Minibinder variants against Treponema denticola phosphoribosylaminoimidazole carboxylase

Target sequence: MRPLVIILMGSSSDMGHAEKIASELKTFGIEYAIRIGSAHKTAEHVVSMLKEYEALDRPKLYITIAGRSNALSGFVDGFVKGATIACPPPSDSFAGADIYSSLRMPSGISPALVLEPKNAALLAARIFSLYDKEIADSVKSYMESNAQKIIEDDSKLKR

Starting binder sequence: GKFSSMSPENQRRFVELFKSYYNKWAKDDGKPLIDEDQAREIAAGYMDAGGLSEKEADEPTARALAVFAFIYLN

Folding the sequences together gives this model.
Amino acid sequence: MRPLVIILMGSSSDMGHAEKIASELKTFGIEYAIRIGSAHKTAEHVVSMLKEYEALDRPKLYITIAGRSNALSGFVDGFVKGATIACPPPSDSFAGADIYSSLRMPSGISPALVLEPKNAALLAARIFSLYDKEIADSVKSYMESNAQKIIEDDSKLKR
Amino acid sequence: GKFSSMSPENQRRFVELFKSYYNKWAKDDGKPLIDEDQAREIAAGYMDAGGLSEKEADEPTARALAVFAFIYLN
Repeated sequence: MRPLVIILMGSSSDMGHAEKIASELKTFGIEYAIRIGSAHKTAEHVVSMLKEYEALDRPKLYITIAGRSNALSGFVDGFVKGATIACPPPSDSFAGADIYSSLRMPSGISPALVLEPKNAALLAARIFSLYDKEIADSVKSYMESNAQKIIEDDSKLKR
Repeated sequence: GKFSSMSPENQRRFVELFKSYYNKWAKDDGKPLIDEDQAREIAAGYMDAGGLSEKEADEPTARALAVFAFIYLN
């Protein structure tokens, strides 16, 4: 079964952040869904969609985007059996102090935290590469391409 | 609301699940424990605010709500 990443944002205002993640997942050939839901305001909607995704017989991973408290990642990680990655949008409130909500999780709740959207997608790809050879090959190619680009950029400088 | 429309048995079961998860974490992190009346008030409040009903009142939902409440309140 092909892997699936569910990108769940708390507000449509974070669509640009979600699209950066989705665009990078596409480069690894990873299928994704972009969804909206609030653990506080629309918990029924969130629970309903998580139950549907959890019932799929596919490898699954959840990436959450929520700026305040980041409790959405804890909610999702506490509900699902698979992995959750918190990828909060940039915050200028409280000098980014809200990021600590993703780090201070209770025992048994373990969302990863990745701030850069392209790196959240890369982490998902690296996780799926443990099961999926095509994704593993794409991660290897990504790393080789980065190395080659550095070499090429260096070659353009004056000696 | 939605919590009060659940059967008394399902209300008690859901509150007990919620309380068990919440207090496990509160104990581990040195935070105040909640009693049954507090757990009922908090769980009912989040269920009603989120539109959750008896249909969603299972263990994964209780765990997810307890995490959310614990993070938000502490």

Nothing here is measured in a laboratory: the structures are predicted, and each effect is judged from the computed interface.

Candidate 1. With the binder edits Arg63→Tyr + Phe68→Val, predicted affinity falls relative to the starting design. Beforehand, Arg63 hydrogen-bonds to the backbone of target Gly78, and Phe68 rests against target Ala39, His40, Ala71 and Phe75. The edited binder has no reliable pose, so the loss cannot be traced to either of these helix 3 positions.

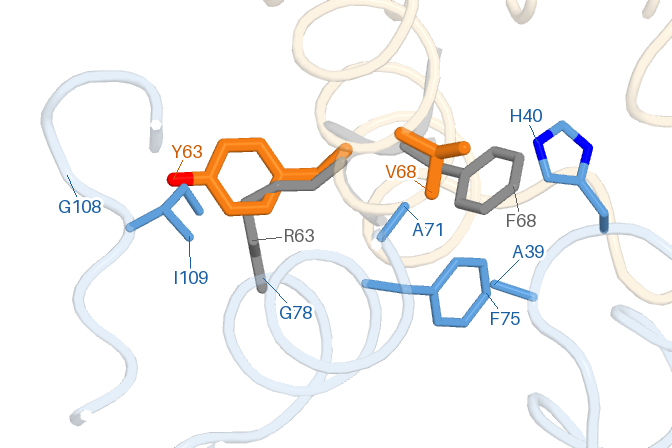
Binder edits Arg63→Tyr + Phe68→Val, with old side chains in gray, new ones in orange, and target residues including His40, Phe75 and Gly78 in blue. In every panel, a dashed line is a polar contact in that particular model; the discussion ignores those that don't recur across predictions.

Candidate 2. Leu52→Trp + Phe68→Leu is strongly disfavored by the calculation. Binder Leu52, in the loop before helix 3, originally touches target Ala43, Glu44 and Val47. Tryptophan may be too bulky there, but the new pose is uncertain and the two edits are not separated.

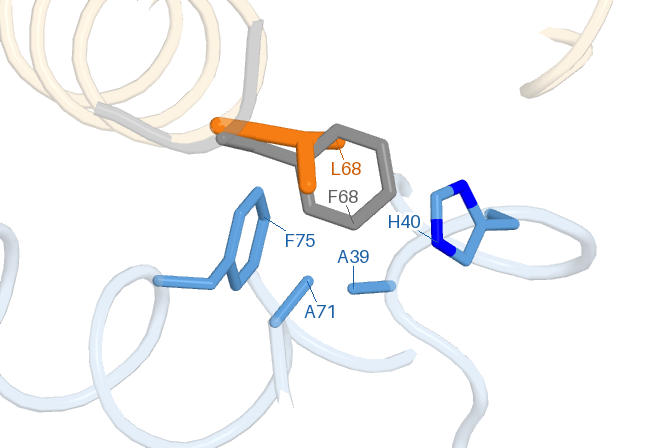
Binder edit Phe68→Leu with target Ala39, His40, Ala71 and Phe75.

Candidate 3. Val67→Asn lowers predicted affinity sharply. The valine, on binder helix 3, lies against target Gly74 and Ile109. No trustworthy pose emerges with asparagine; a plausible reason is that burying an amide is costly where nonpolar neighbors cannot replace its hydrogen bonds to water.

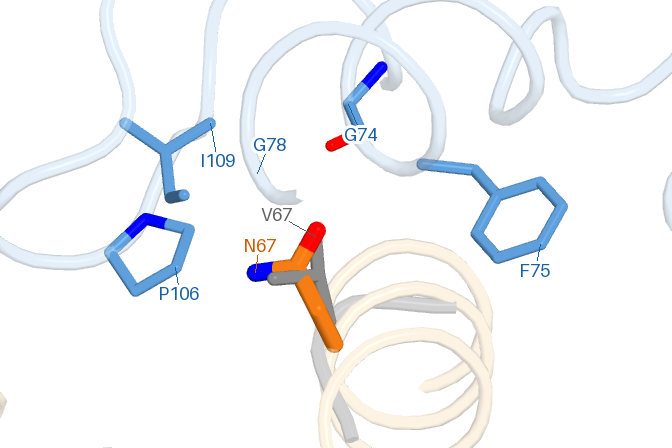
Binder edit Val67→Asn with target Gly74, Phe75, Pro106 and Ile109.

Candidate 4. With Gly50→Leu + Thr61→Val + Ile71→Gln, the modelled interface deteriorates greatly. In the starting binder, Gly50 of helix 2 forms backbone-to-backbone hydrogen bonds with target Ala43 and Glu44. On binder helix 3, Thr61 only grazes the target, while Ile71 meets target Ala71, Met105 and Pro106. Leucine could obstruct the close approach that glycine allows, although three edits and an uncertain pose leave this unproven. The starting design remains the best design so far.

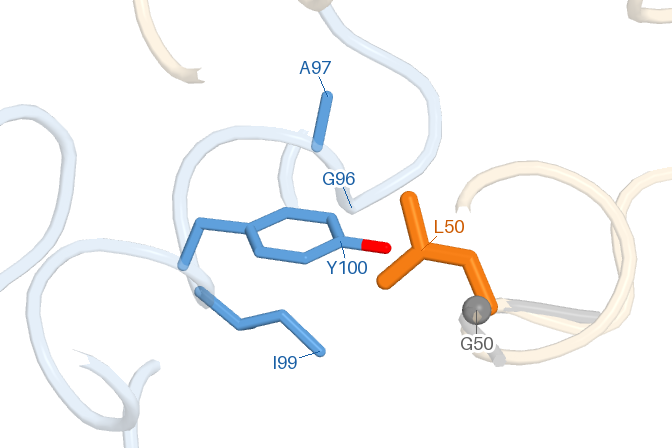
Binder edit Gly50→Leu with target Ala97, Ile99 and Tyr100, the old binder overlaid on the new pose.

Candidate 5. Phe68→Leu + Tyr72→Asp produces a large rise in predicted affinity. Binder Leu68 keeps the contacts with target Ala39, His40 and Phe75, losing that with Ala71. One helical turn along, binder Tyr72 has no consistent partner, whereas Asp72 sits against target His40 and hydrogen-bonds to it. A short carboxylate suits a histidine ring and may explain the gain, though neither edit is tested alone. Both are carried forward in the best design so far.

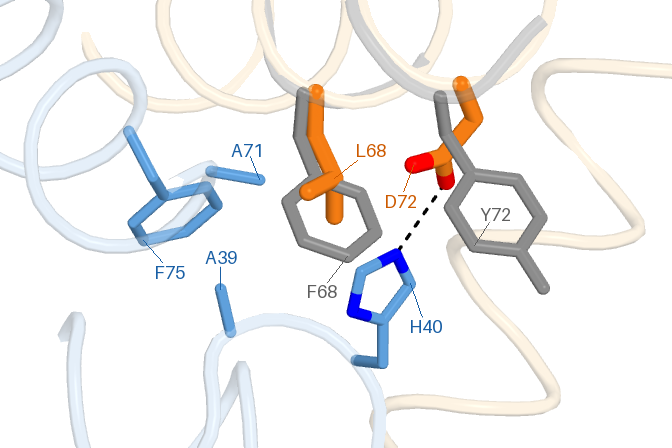
Binder edits Phe68→Leu + Tyr72→Asp with target Ala39, His40, Ala71 and Phe75.

Candidate 6. For Trp25→Met + Leu52→His, predicted affinity is much lower than for candidate 5. Trp25, on binder helix 1, touches target Pro106 and Ile109 and bonds to the Ser107 backbone; methionine retains only Pro106. Binder His52 keeps leucine's neighbors and adds a backbone hydrogen bond to target Glu44, but among other rearrangements, binder Gly50 loses its bond to target Ala43. Either the missing aromatic ring at binder position 25 or a disturbed loop could be responsible.

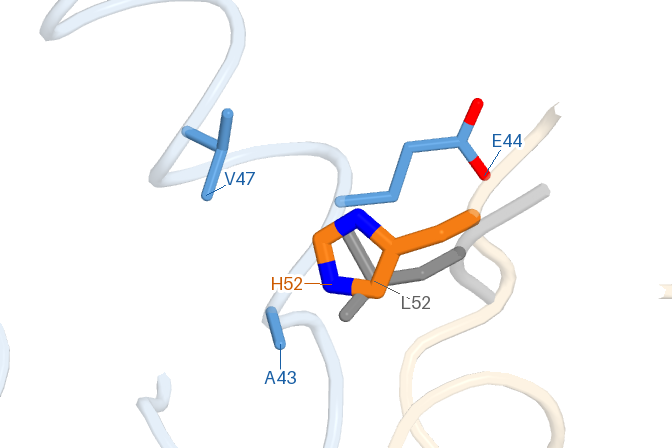
Binder edit Leu52→His with target Ala43, Glu44 and Val47.

Candidate 7. Lys24→Gln + Trp25→Phe + Pro60→Ala makes predicted affinity fall steeply. In the best design so far, binder Lys24 and Trp25 both hydrogen-bond to target Ser107, and binder Pro60 leans on target Phe79. The edits alter two separate patches at once, and without a dependable pose their effects cannot be told apart.

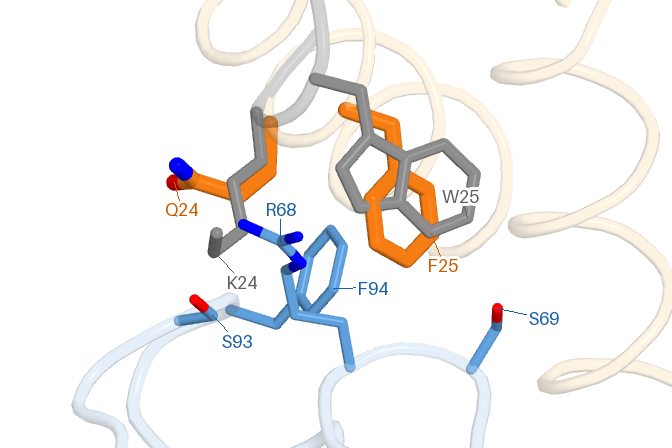
Binder edits Lys24→Gln + Trp25→Phe with target Arg68, Ser69, Ser93 and Phe94, the old binder overlaid on the new pose.

Candidate 8. Leu68→His causes a large decrease in predicted affinity. The new histidine hydrogen-bonds to target His40 and the Ala39 backbone, but gives up leucine's contact with target Phe75. Binder Asp72 also loses its hold on target His40. The added polar bonds apparently do not repay the interactions they displace.

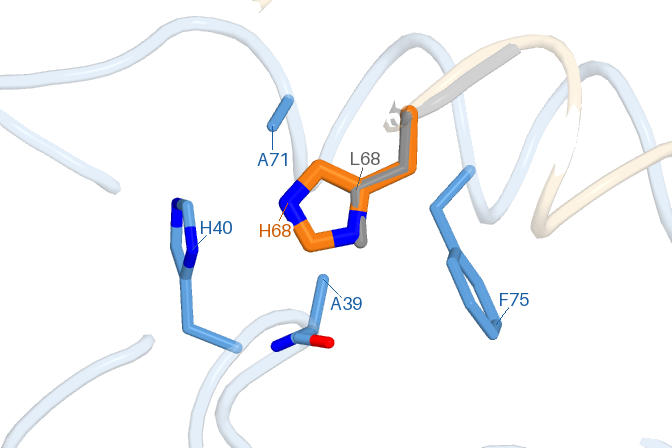
Binder edit Leu68→His with target Ala39, His40, Ala71 and Phe75.

Candidate 9. Asn10→Gln leaves predicted affinity essentially unchanged. Neither amide makes lasting contact with the target from this helix 1 position, which fits the neutral result. The edit is not kept.

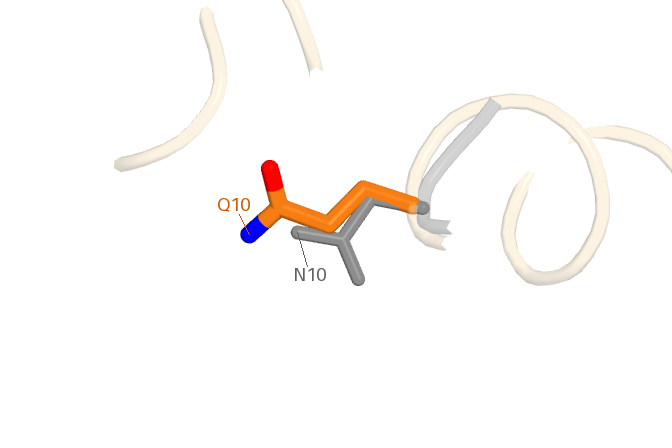
Binder edit Asn10→Gln, with no target residue near enough to draw.

Candidate 10. With Leu68→Trp, the modelled interface deteriorates severely. Leucine fits among target Ala39, His40 and Phe75, while the tryptophan variant cannot be placed with confidence. The double ring is probably too large for that space.

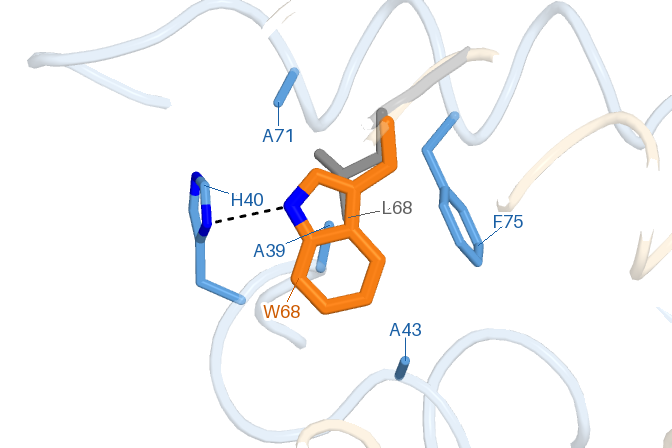
Binder edit Leu68→Trp with target Ala39, His40, Ala43 and Phe75.

Candidate 11. Leu52→Asp + Glu56→Asp + Leu68→Met is heavily disfavored by the calculation. Binder loop residues Leu52 and Glu56 both lie against target Glu44 and Val47, with Glu56 already bringing like charges together. Another carboxylate could add repulsion. The new pose is unreliable, however, and methionine at binder position 68 may also contribute.

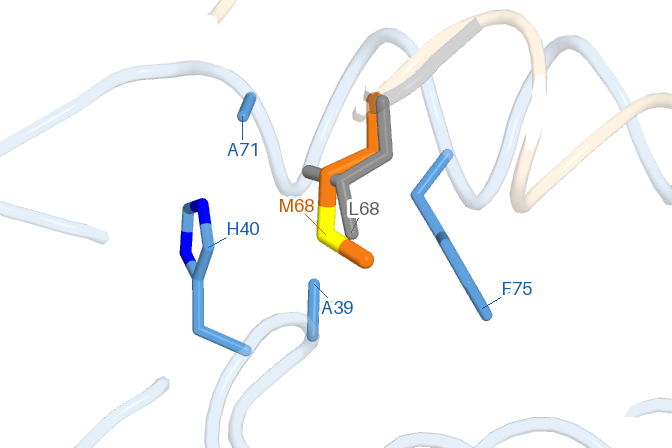
Binder edit Leu68→Met with target Ala39, His40, Ala71 and Phe75.

Candidate 12. After Asp28→Ser + Gly50→Thr + Ala64→Tyr, predicted affinity is far lower. Before the edits, binder Asp28 bonds to target Ser107, binder Gly50 meets the target backbone, and binder Ala64 nestles against target Phe75 and Phe79. Enlarging two small, closely held residues may force the surfaces apart, but no credible pose is available to check this.

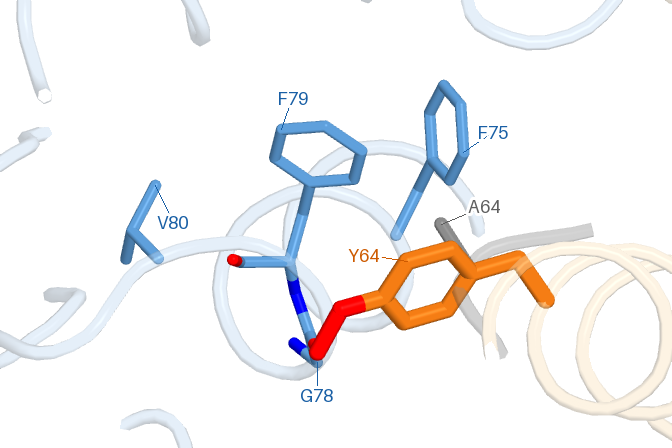
Binder edit Ala64→Tyr with target Phe75, Gly78, Phe79 and Val80.

Candidate 13. Lys24→Leu + Glu56→Val + Thr61→Val decreases predicted affinity greatly. Leucine cannot reproduce the lysine side chain's hydrogen bonding at target Ser107. Removing binder Glu56 should ease repulsion from target Glu44, yet any such benefit is outweighed. The new placement is doubtful, and the old contacts do not readily explain so large a loss.

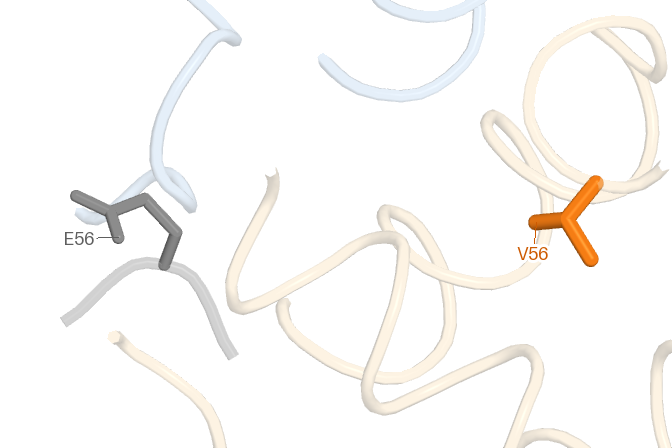
Binder edit Glu56→Val, the old binder overlaid on the new pose, with no target residue near enough to draw.

Candidate 14. With Leu52→Lys, predicted affinity stays about level. Lysine loses leucine's contacts with target Ala43, Glu44 and Val47, and the binder shifts. Its Trp25 and Asp28 lose interactions around target Pro106 and Ser107, while its Lys2, Tyr21 and Lys24 reach target Pro106, His40 and Lys41, respectively. These exchanges may offset one another, so the tie does not make the two side chains equivalent. Leucine is retained.

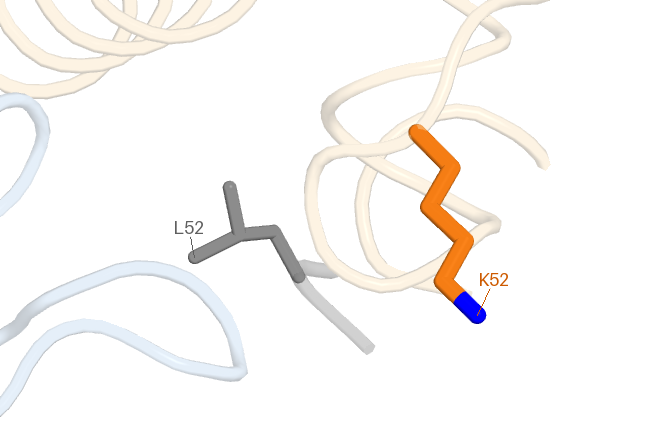
Binder edit Leu52→Lys, the old binder overlaid on the new pose, with no target residue within drawing range.

Candidate 15. Arg63→Phe + Leu68→Met lowers predicted affinity. Binder Phe63 touches target Gly78 and Ile109 but lacks arginine's hydrogen bond. Binder Met68 keeps leucine's partners and adds target Ala71, while elsewhere binder Asp28 loses its bond to target Ser107 and binder Asp72 sits less closely on target His40. The extra nonpolar contact seems insufficient compensation, and candidate 5 remains the best design so far.

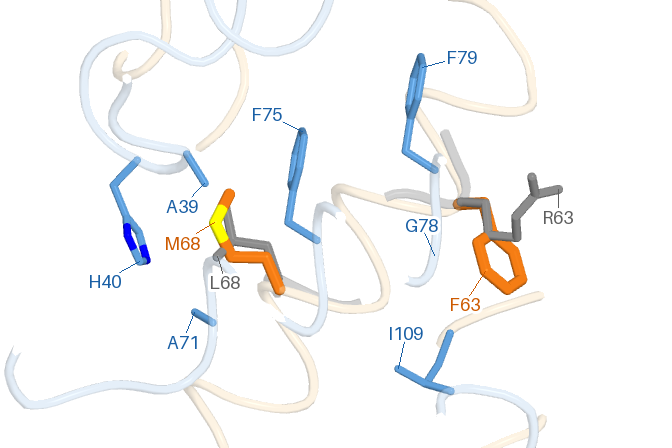
Binder edits Arg63→Phe + Leu68→Met with target His40, Ala71, Phe75, Gly78 and Ile109.

Candidate 16. With Trp25→Phe alone, the modelled interface improves. Phenylalanine stays on target Pro106 but drops the Ile109 contact and the Ser107 backbone bond. Meanwhile, binder Asp28 settles against target Ser107 and binder Leu68 reaches target Ala71, suggesting that the smaller ring permits a closer fit. The edit is carried forward. The loss in candidate 7 therefore likely arises from its other edits or from their combination with this one.

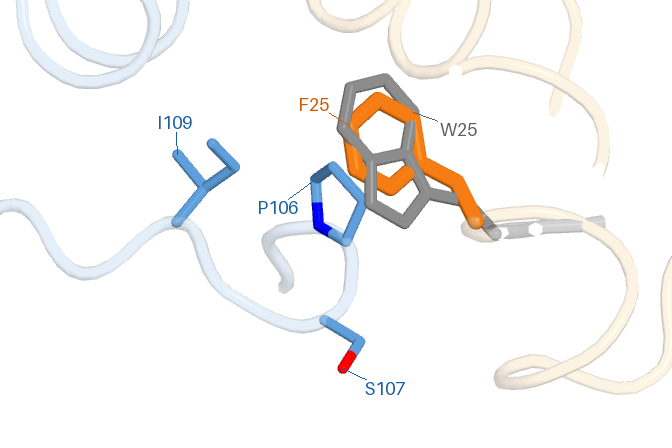
Binder edit Trp25→Phe with target Pro106, Ser107 and Ile109.

Candidate 17. Gln38→Arg + Glu54→Leu + Ile71→Gln increases predicted affinity slightly over candidate 16. Binder position 38, on helix 2, has no persistent target contact either way, and binder Leu54, in the loop, merely brushes target Lys51. Binder Gln71 keeps isoleucine's contact with target Met105, adds Pro106 and hydrogen-bonds to the target's Arg104 backbone. That bond is a plausible, unisolated source of the small gain. All three edits enter the best design so far.

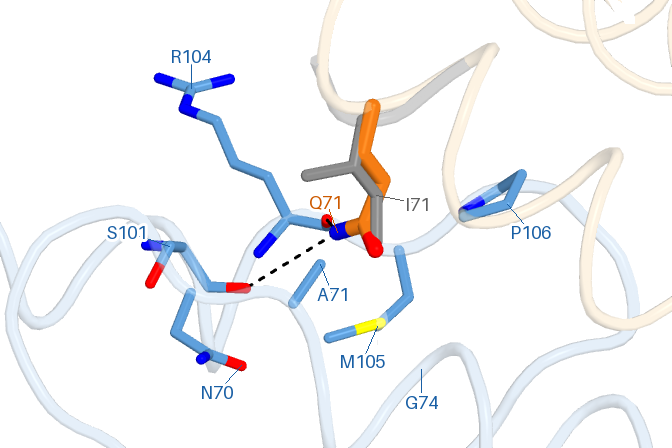
Binder edit Ile71→Gln with target Ala71, Arg104, Met105 and Pro106.

Candidate 18. Gln71→Val has no appreciable effect on predicted affinity. Valine only skims target Met105 and Pro106 and makes no bond to target Arg104; binder Asp28 also loses its bond to target Ser107. The contacts do not explain the tie, which suggests that glutamine's hydrogen bond adds little. Glutamine stays.

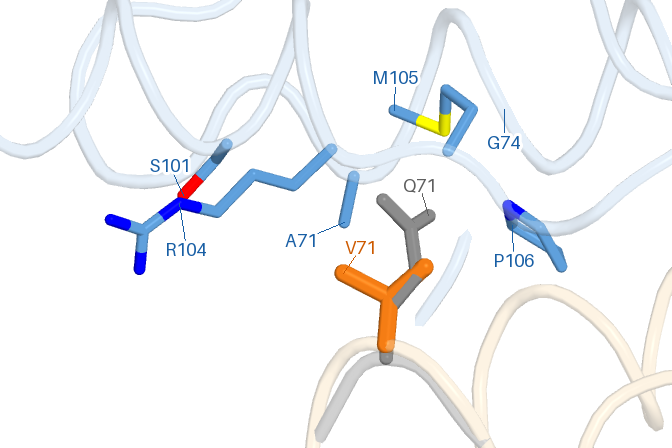
Binder edit Gln71→Val with target Ala71, Arg104, Met105 and Pro106.

Candidate 19. With Leu52→Val + Thr61→Trp + Gln71→Val, predicted affinity falls far below that of candidate 17. Binder Leu52 previously contacts target Glu44 and Val47, and binder Thr61 lies at the edge of target Val47, Lys51 and Phe79. Since Gln71→Val is neutral alone, suspicion rests on the shorter loop side chain or the bulky tryptophan, but the pose is too uncertain to decide.

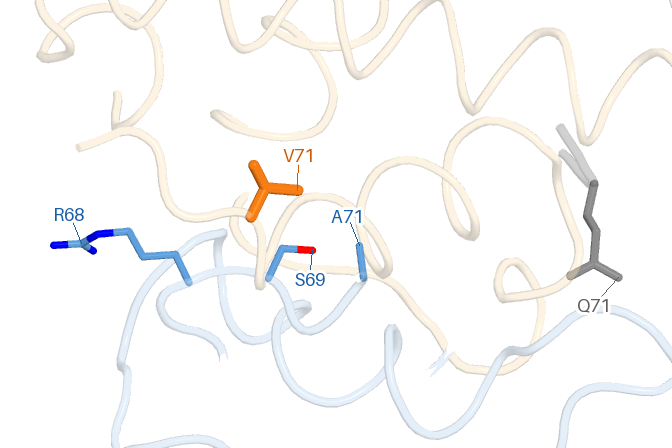
Binder edit Gln71→Val with target Arg68, Ser69 and Ala71, the old binder overlaid on the new pose.

The best design overall is candidate 17, with a confidently modelled interface and much higher predicted affinity than the start. It carries Trp25→Phe + Gln38→Arg + Glu54→Leu + Phe68→Leu + Ile71→Gln + Tyr72→Asp.

Final binder sequence: GKFSSMSPENQRRFVELFKSYYNKFAKDDGKPLIDEDRAREIAAGYMDAGGLSLKEADEPTARALAVLAFQDLN

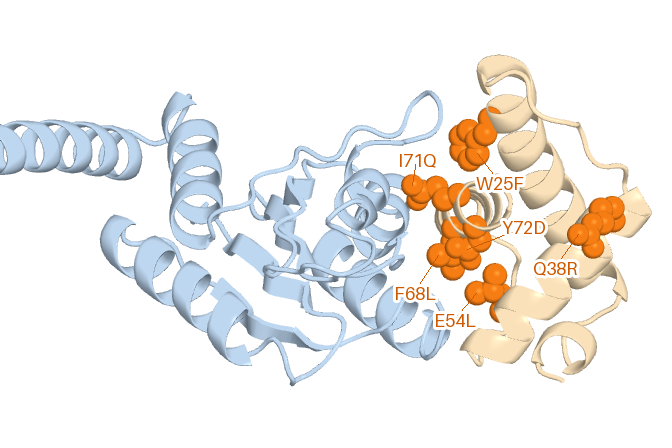
The whole final complex, with the target in pale blue, the binder in pale orange, and side chains that differ from the start as orange spheres.

Against this target, the predictions favor a binder whose helix 3 presents compact nonpolar side chains: Pro60 on target Phe79, Ala64 on target Phe75 and Phe79, Val67 among target Gly74, Pro106 and Ile109, and Leu68 among target Ala39, His40 and Phe75. Polar groups flank this strip. Binder Asp72 bonds to target His40 and, together with binder Leu68, gives the largest predicted gain. Binder Arg63 bonds to the backbone of target Gly78, while binder position 71 accepts glutamine or valine about equally.

On helix 1, the calculation prefers phenylalanine to tryptophan at binder position 25, which in the final model touches target Pro106 and Ile109, with binder Lys24 and Asp28 bonding to target Ser107. The favored design also keeps Gly50 for backbone hydrogen bonding and Leu52 beside target Val47. Binder Tyr46 on target His40, binder Phe70 on target Pro106, and the salt bridge from binder Asp58 to target Lys51 complete the interface, though none is varied.

The clearest things to avoid, each disfavored as a single edit, are asparagine at binder position 67 and histidine or tryptophan at 68. Larger residues at binder positions 50, 61 and 64, an acid at 52, an aromatic ring at 63 and replacement of Lys24 also accompany lower predicted affinity, but are tested only alongside other edits, so those cautions are less certain.